# Mutations in a helical minibinder against a bacterial Bro-N domain-containing protein

The target, from a bacterial Bro-N domain-containing protein: MEKKSQIALFEGKKIRRSWDEKTEKWFFSVVDVVAVLSDSDNPPVYWRVLKKRLLNEGSNETVTKCNGLKMPAADGKMRITDMADTETMFRIIQSIPSPKAEPFKLWLARIGYERVEEAVDPELAINRARRTCCRESEKRN

The starting design, an 89-residue minibinder: NPSELTEAQKELIADMVIKEADEIMRRVARRIRERASGEERRRRLLRSIFALAFITYEFLRRAGFTREEALEVARTVKDMSLEASGLNQ

The site combined a hydrophobic surface, including target F10, I15, V33, V36, L37, F104 and W107, with strands bearing R17, W19, E24, W26 and F28 and an acidic, largely helical stretch from Y113 to E123. The binder laid its first helix across all three regions, with further contacts from its second and third helices. All structures and outcomes were computed predictions, and none was measured in the laboratory.

Each design was made from the best one so far, called the parent. All mutations were in the binder.

## Design 1: F59M

In the modelled complex, the F59M variant bound more favorably than the starting design. Binder F59, in helix 2, had rested against target W107 and I111, whereas M59 touched only I111. Elsewhere, binder D15 and E23 gained packing against target R17 and W26, respectively. Replacing a rigid ring with a flexible hydrophobic chain may have let helix 1 settle closer to the strands. This design became the parent.

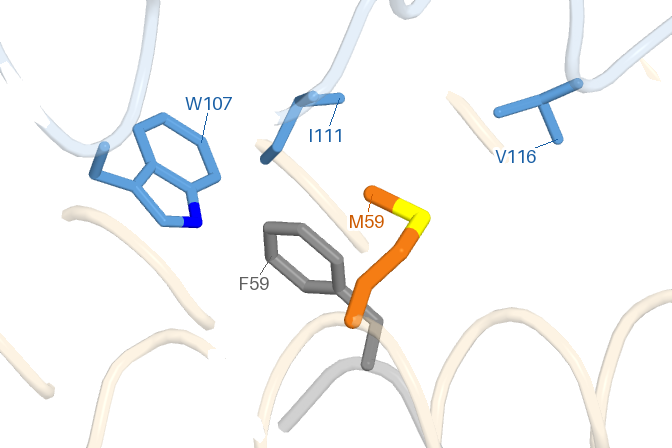
F59M beside target W107, I111 and V116, with the old side chain gray, the new one orange and target residues blue. The close-ups each come from a single predicted structure, whose polar contacts are dashed; the text follows the consensus of the predictions, so the two can differ.

## Design 2: D15R

Per the model, D15R sharply lowered affinity. Binder D15, in helix 1, had formed a salt bridge with target R17, and the variant could not be placed reliably on the target. The mutation probably turned an attraction into a repulsion between two arginines. The parent was kept.

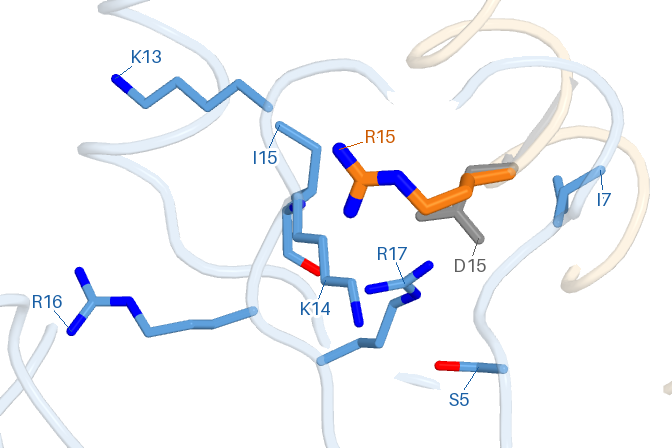
D15R, laid onto the parent's pose, near target K13, I15, R16 and R17.

## Design 3: I18F

When I18F was made, predicted binding went down. Binder I18, in helix 1, had only grazed target I7, and F18 found no lasting partner. Packing between binder E23 and target W26 was also lost, suggesting that the larger ring disturbed the seating of the helix. The mutation was dropped.

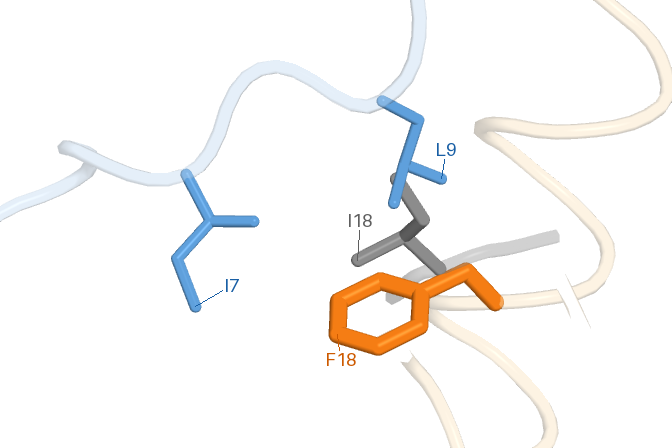
I18F beside target I7 and L9.

## Design 4: S48F

Following S48F, the complex was predicted to be less stable. Binder S48, in helix 2, had made a hydrogen bond to the backbone of target V120. The variant's binding geometry was uncertain, but phenylalanine has no hydroxyl to make that bond and may have been too bulky so near the target backbone. Serine was retained.

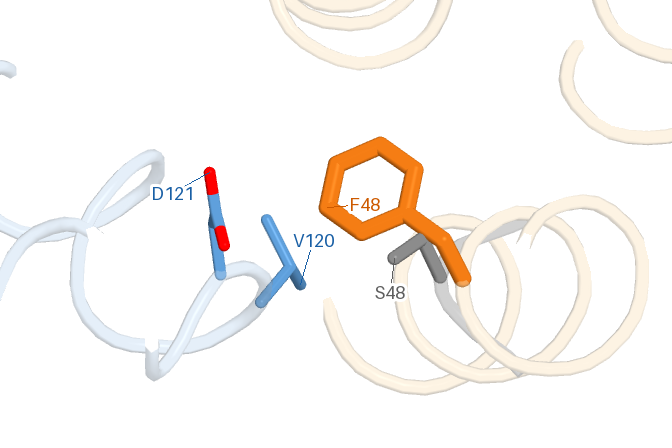
S48F beside target V120 and D121.

## Design 5: Q9A

The Q9A variant was computed to bind less favorably than the parent. Binder Q9, early in helix 1, had lain against target L37 and hydrogen-bonded to the backbone of target K100. Alanine, short and nonpolar, kept neither interaction. A new contact between binder M16 and target F104 apparently did not compensate, and Q9 stayed.

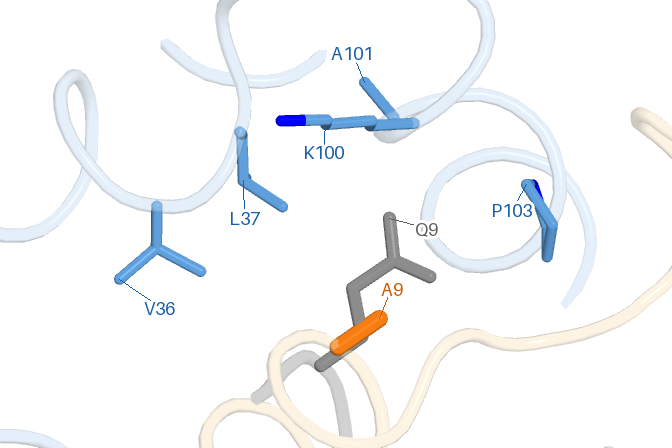
Q9A near target V36, L37, K100 and P103.

## Design 6: I13L and R26H

According to the model, I13L and R26H together boosted affinity. Both lay in helix 1. Binder I13 had contacted target F104 and W107, whereas L13 contacted F104 and I111. Binder H26 preserved the arginine's contact with target W19 and added one with E24.

The surrounding packing shifted too. Binder L5 and Q9 gained target F104, and binder M16 gained target I93, while binder V17 and E23 lost their packing on target W107 and W26, respectively. Leucine's different branching may have suited the hydrophobic surface, and histidine's ring may have suited the tryptophan, but neither mutation was tested alone. Both were carried forward, joining F59M in the new parent.

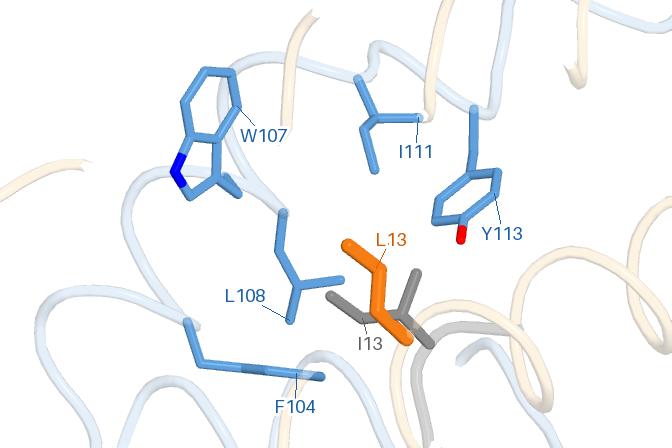
I13L among target F104, W107, L108, I111 and Y113.

## Design 7: E23V and R30K

With E23V and R30K in place, predicted binding fell steeply. In helix 1 of the parent, E23 had touched target K25 and hydrogen-bonded to the backbone of target W26, while binder R30 paired with target E24. No dependable arrangement emerged for the variant. Valine's side chain cannot make the hydrogen bond, and lysine, though still positive, has less reach than arginine, so either could have contributed. Neither was kept.

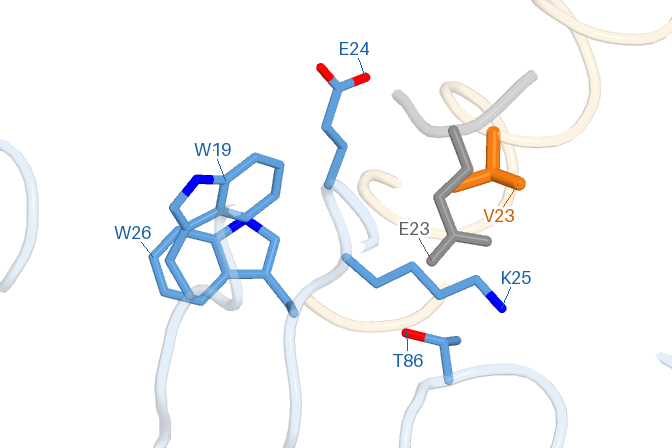
E23V near target W19, E24, K25 and W26.

## Design 8: A8I and R62V

After A8I and R62V, the modelled complex was much less stable. In binder helix 1, I8 packed against target V36, which alanine had only brushed. In helix 2, position 62 remained in marginal contact with target W107. These contacts did not explain so large a loss. Both new residues are β-branched and favor helices less than those they replaced, which was one possible cause. The parent was unchanged.

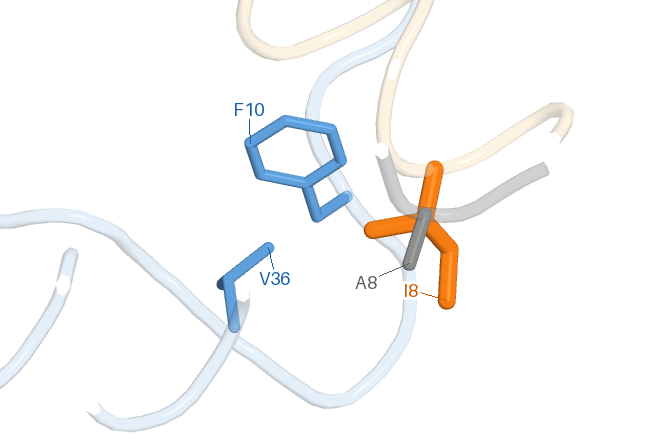
A8I beside target F10 and V36.

## Design 9: L5F

In the computed complex, the L5F variant bound about as favorably as the parent. From the binder's N-terminal loop, either side chain reached target P103, F104 and W107. Binder E4 gained a contact with target P103, and binder V17 and M59 with target W107, while binder Q9 lost target F104. The patch seemed to accept either hydrophobic residue, and with no clear gain, leucine stayed.

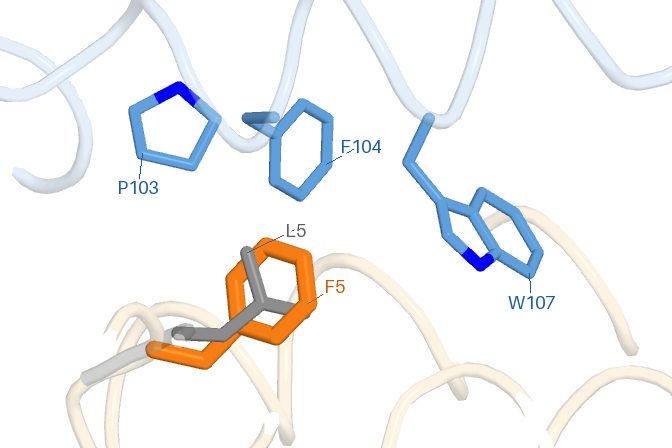
L5F beside target P103, F104 and W107.

## Design 10: L12F and E20L

The model indicated that L12F with E20L greatly lowered affinity. Binder L12, in helix 1, had nestled among target I15, V33, V36, L37 and F104, and binder E20, two turns along, had lain against target Y113. The variant's position on the target was unresolved. Phenylalanine may have overfilled the pocket, or the loss of glutamate's polar group may have mattered; this pair alone could not distinguish the two. Both were discarded.

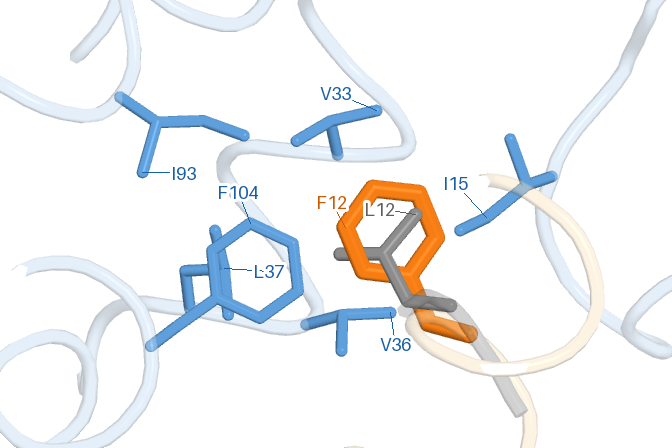
L12F among target I15, V33, V36, L37, I93 and F104.

## Design 11: D15F

Making D15F sent predicted binding far down. Binder F15 spread across target G12, I15, R17 and F28, but the salt bridge to R17 was gone. Target F10 also lost its contact with binder E11 and gained one with binder E72. Broader packing apparently could not replace the charge pair. Taken with D15R, this suggested that the position needed a negative charge, a small side chain or both. D15 was retained.

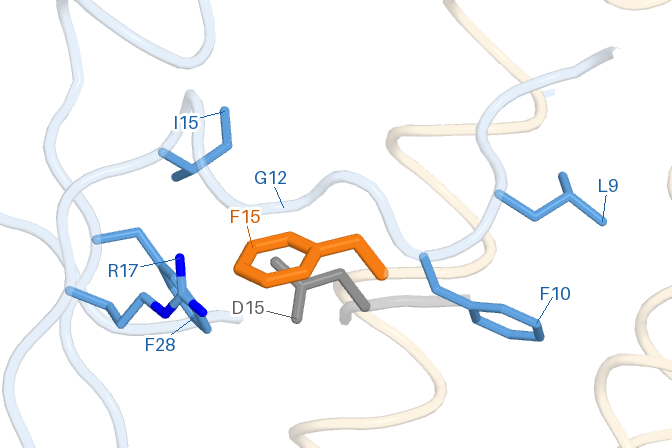
D15F near target F10, G12, I15, R17 and F28.

## Design 12: V17R

Following V17R, the predicted complex was far less stable. Binder V17, in helix 1, had contacted target Y113 in the parent, and the variant gave no trustworthy binding mode. A long, charged side chain was probably hard to accommodate where a compact hydrophobic one had sat, near target I111 and Y113. The mutation was rejected.

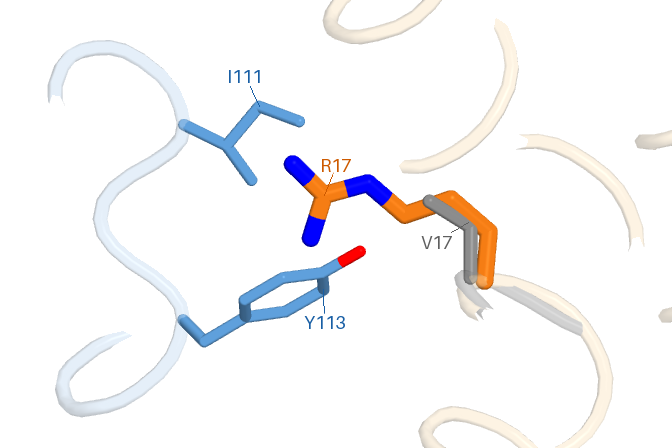
V17R, superimposed on the parent's pose, beside target I111 and Y113.

## Design 13: E4Q

As modelled, the E4Q variant bound about as well as the parent. Binder E4, in the N-terminal loop, had scarcely reached target P103, and Q4 made no persistent contact. The charge at this peripheral position appeared to matter little, and the parent was kept.

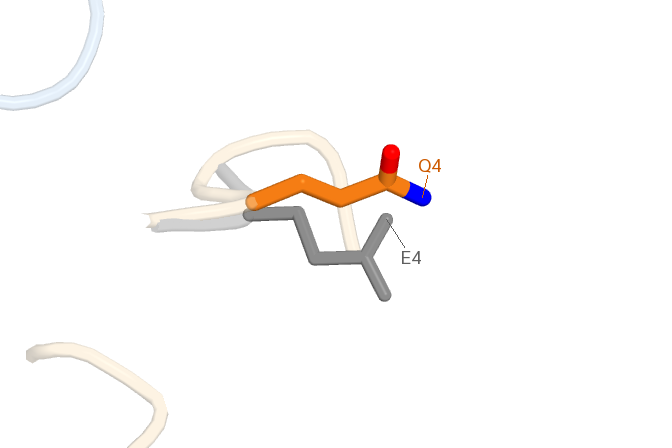
E4Q, with no target residue close enough to be drawn.

## Design 14: L12F

Per the model, L12F alone lowered affinity severely. The packing of binder L12 against target I15, V33, V36, L37 and F104 again gave way to an ill-defined complex. L12F was therefore sufficient for a loss like that in design 10, although the effect of E20L remained unknown. The pocket seemed to select for size and shape as well as hydrophobicity, and leucine stayed.

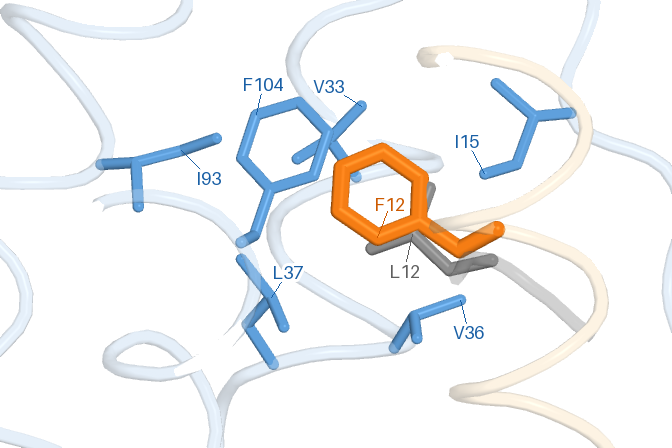
The single mutation L12F among target I15, V33, V36, L37 and F104.

## Design 15: D15R and I55V

When D15R and I55V were combined, predicted binding dropped sharply. The parent had paired D15 with target R17 and set I55, in helix 2, against target V116; the variant could not be positioned with confidence. D15R had already caused a large loss alone and could account for this one. Shortening I55 by one carbon brought no rescue, but its own effect could not be read. Neither was adopted.

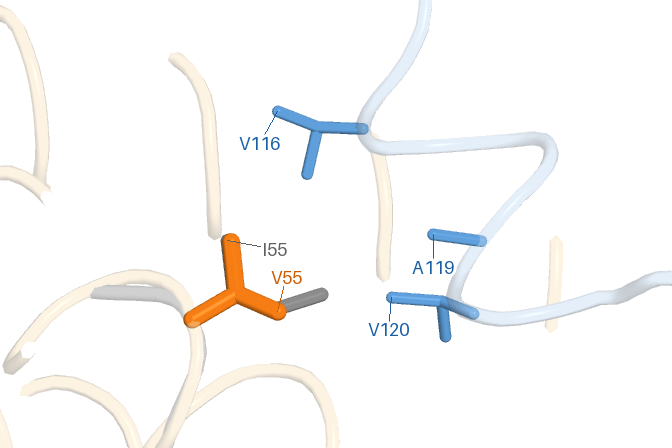
I55V, laid onto the parent's pose, near target V116, A119 and V120.

## Design 16: R27E and R30W

After R27E and R30W, the complex was computed to be much less stable. Binder R27 and R30, late in helix 1, had formed salt bridges with target E117 and E24, respectively. The variant had no well-defined placement. Glutamate would have faced a like charge and tryptophan could not supply a positive one, so both were plausible causes, though neither was isolated. The arginines were retained.

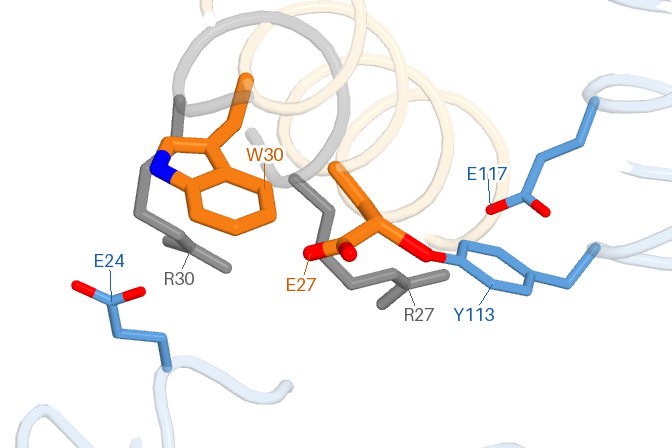
R27E and R30W near target E24, Y113 and E117.

## Design 17: L12K

In the modelled complex, the L12K variant bound far less favorably than the parent, and its orientation was uncertain. The pocket around binder L12, lined by target I15, V33, V36, L37 and F104, offered only nonpolar side chains. Burying lysine there would probably have stripped water from its charge without providing a partner. The parent stood.

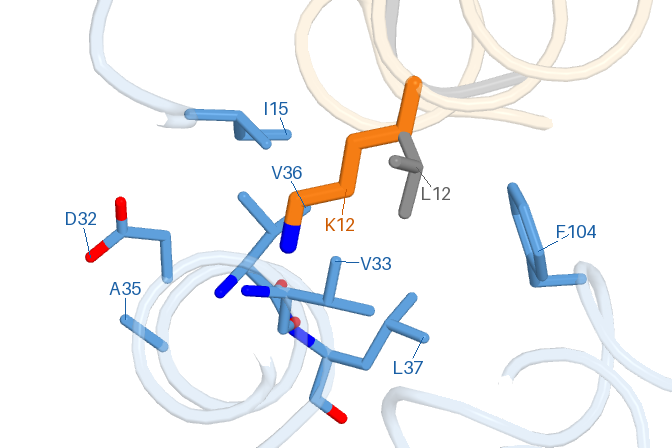
L12K, superimposed on the parent's pose, among target I15, V33, V36, L37 and F104.

## Design 18: K19A

According to the model, K19A greatly boosted affinity. Binder K19, in the middle of helix 1, had packed against target W26 and F28 but held its positive charge close to target R17. A19 kept both aromatic contacts without the charge. Binder E20 gained packing on target T86 and binder R62 on target W107, while binder M16 lost target F28. Relief of repulsion was the likely explanation, perhaps helped by a closer fit around the smaller side chain. The mutation was kept.

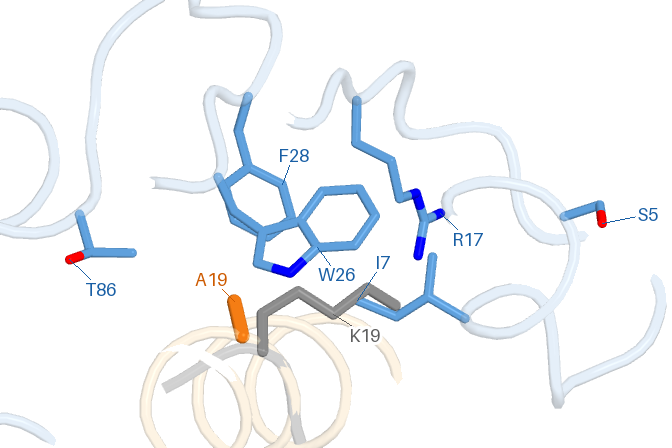
K19A near target R17, W26, F28 and T86.

## The final design: I13L, K19A, R26H and F59M

Design 18 ranked best overall. It was predicted to bind far more favorably than the start, and its interface was modelled with confidence.

Its sequence: NPSELTEAQKELLADMVIAEADEIMHRVARRIRERASGEERRRRLLRSIFALAFITYEMLRRAGFTREEALEVARTVKDMSLEASGLNQ

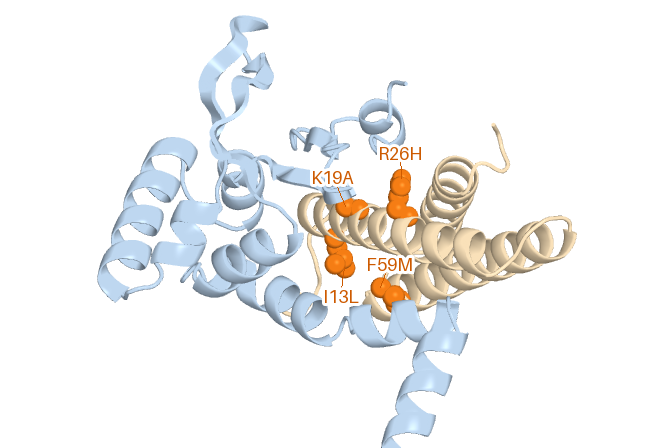
The final complex, with the target pale blue, the binder pale orange and the side chains changed by I13L, K19A, R26H and F59M as orange spheres.

## What this target wants from a binder

The predictions favored a long helix with closely fitted hydrophobic side chains. Binder L12 filled the pocket around target V33, L37 and F104, supported by binder L13 and M16, with a compact V17 nearby. Methionine was preferred to phenylalanine at binder position 59, while position 5 accepted leucine or phenylalanine. Binder L13 and H26 were favored as a pair.

Around this core, the predictions favored complementary charges: binder D15 and a small, neutral A19 near target R17, and arginines at binder positions 27, 30, 31 and 35 facing target E24, E117 and D121. Binder Q9, E23 and S48 supplied hydrogen bonds to the target backbone. Positions 23, 27 and 30 were changed only in double mutants, and the roles of positions 16, 31 and 35 rested on contacts alone.

The changes to avoid, by these predictions, were an aromatic ring or a positive charge at binder position 12, loss of the aspartate at 15, positive charge at 17 or 19, phenylalanine at 18 or 48, and removal of the glutamine at 9. The pairs A8I with R62V, E23V with R30K, and R27E with R30W were also strongly disfavored.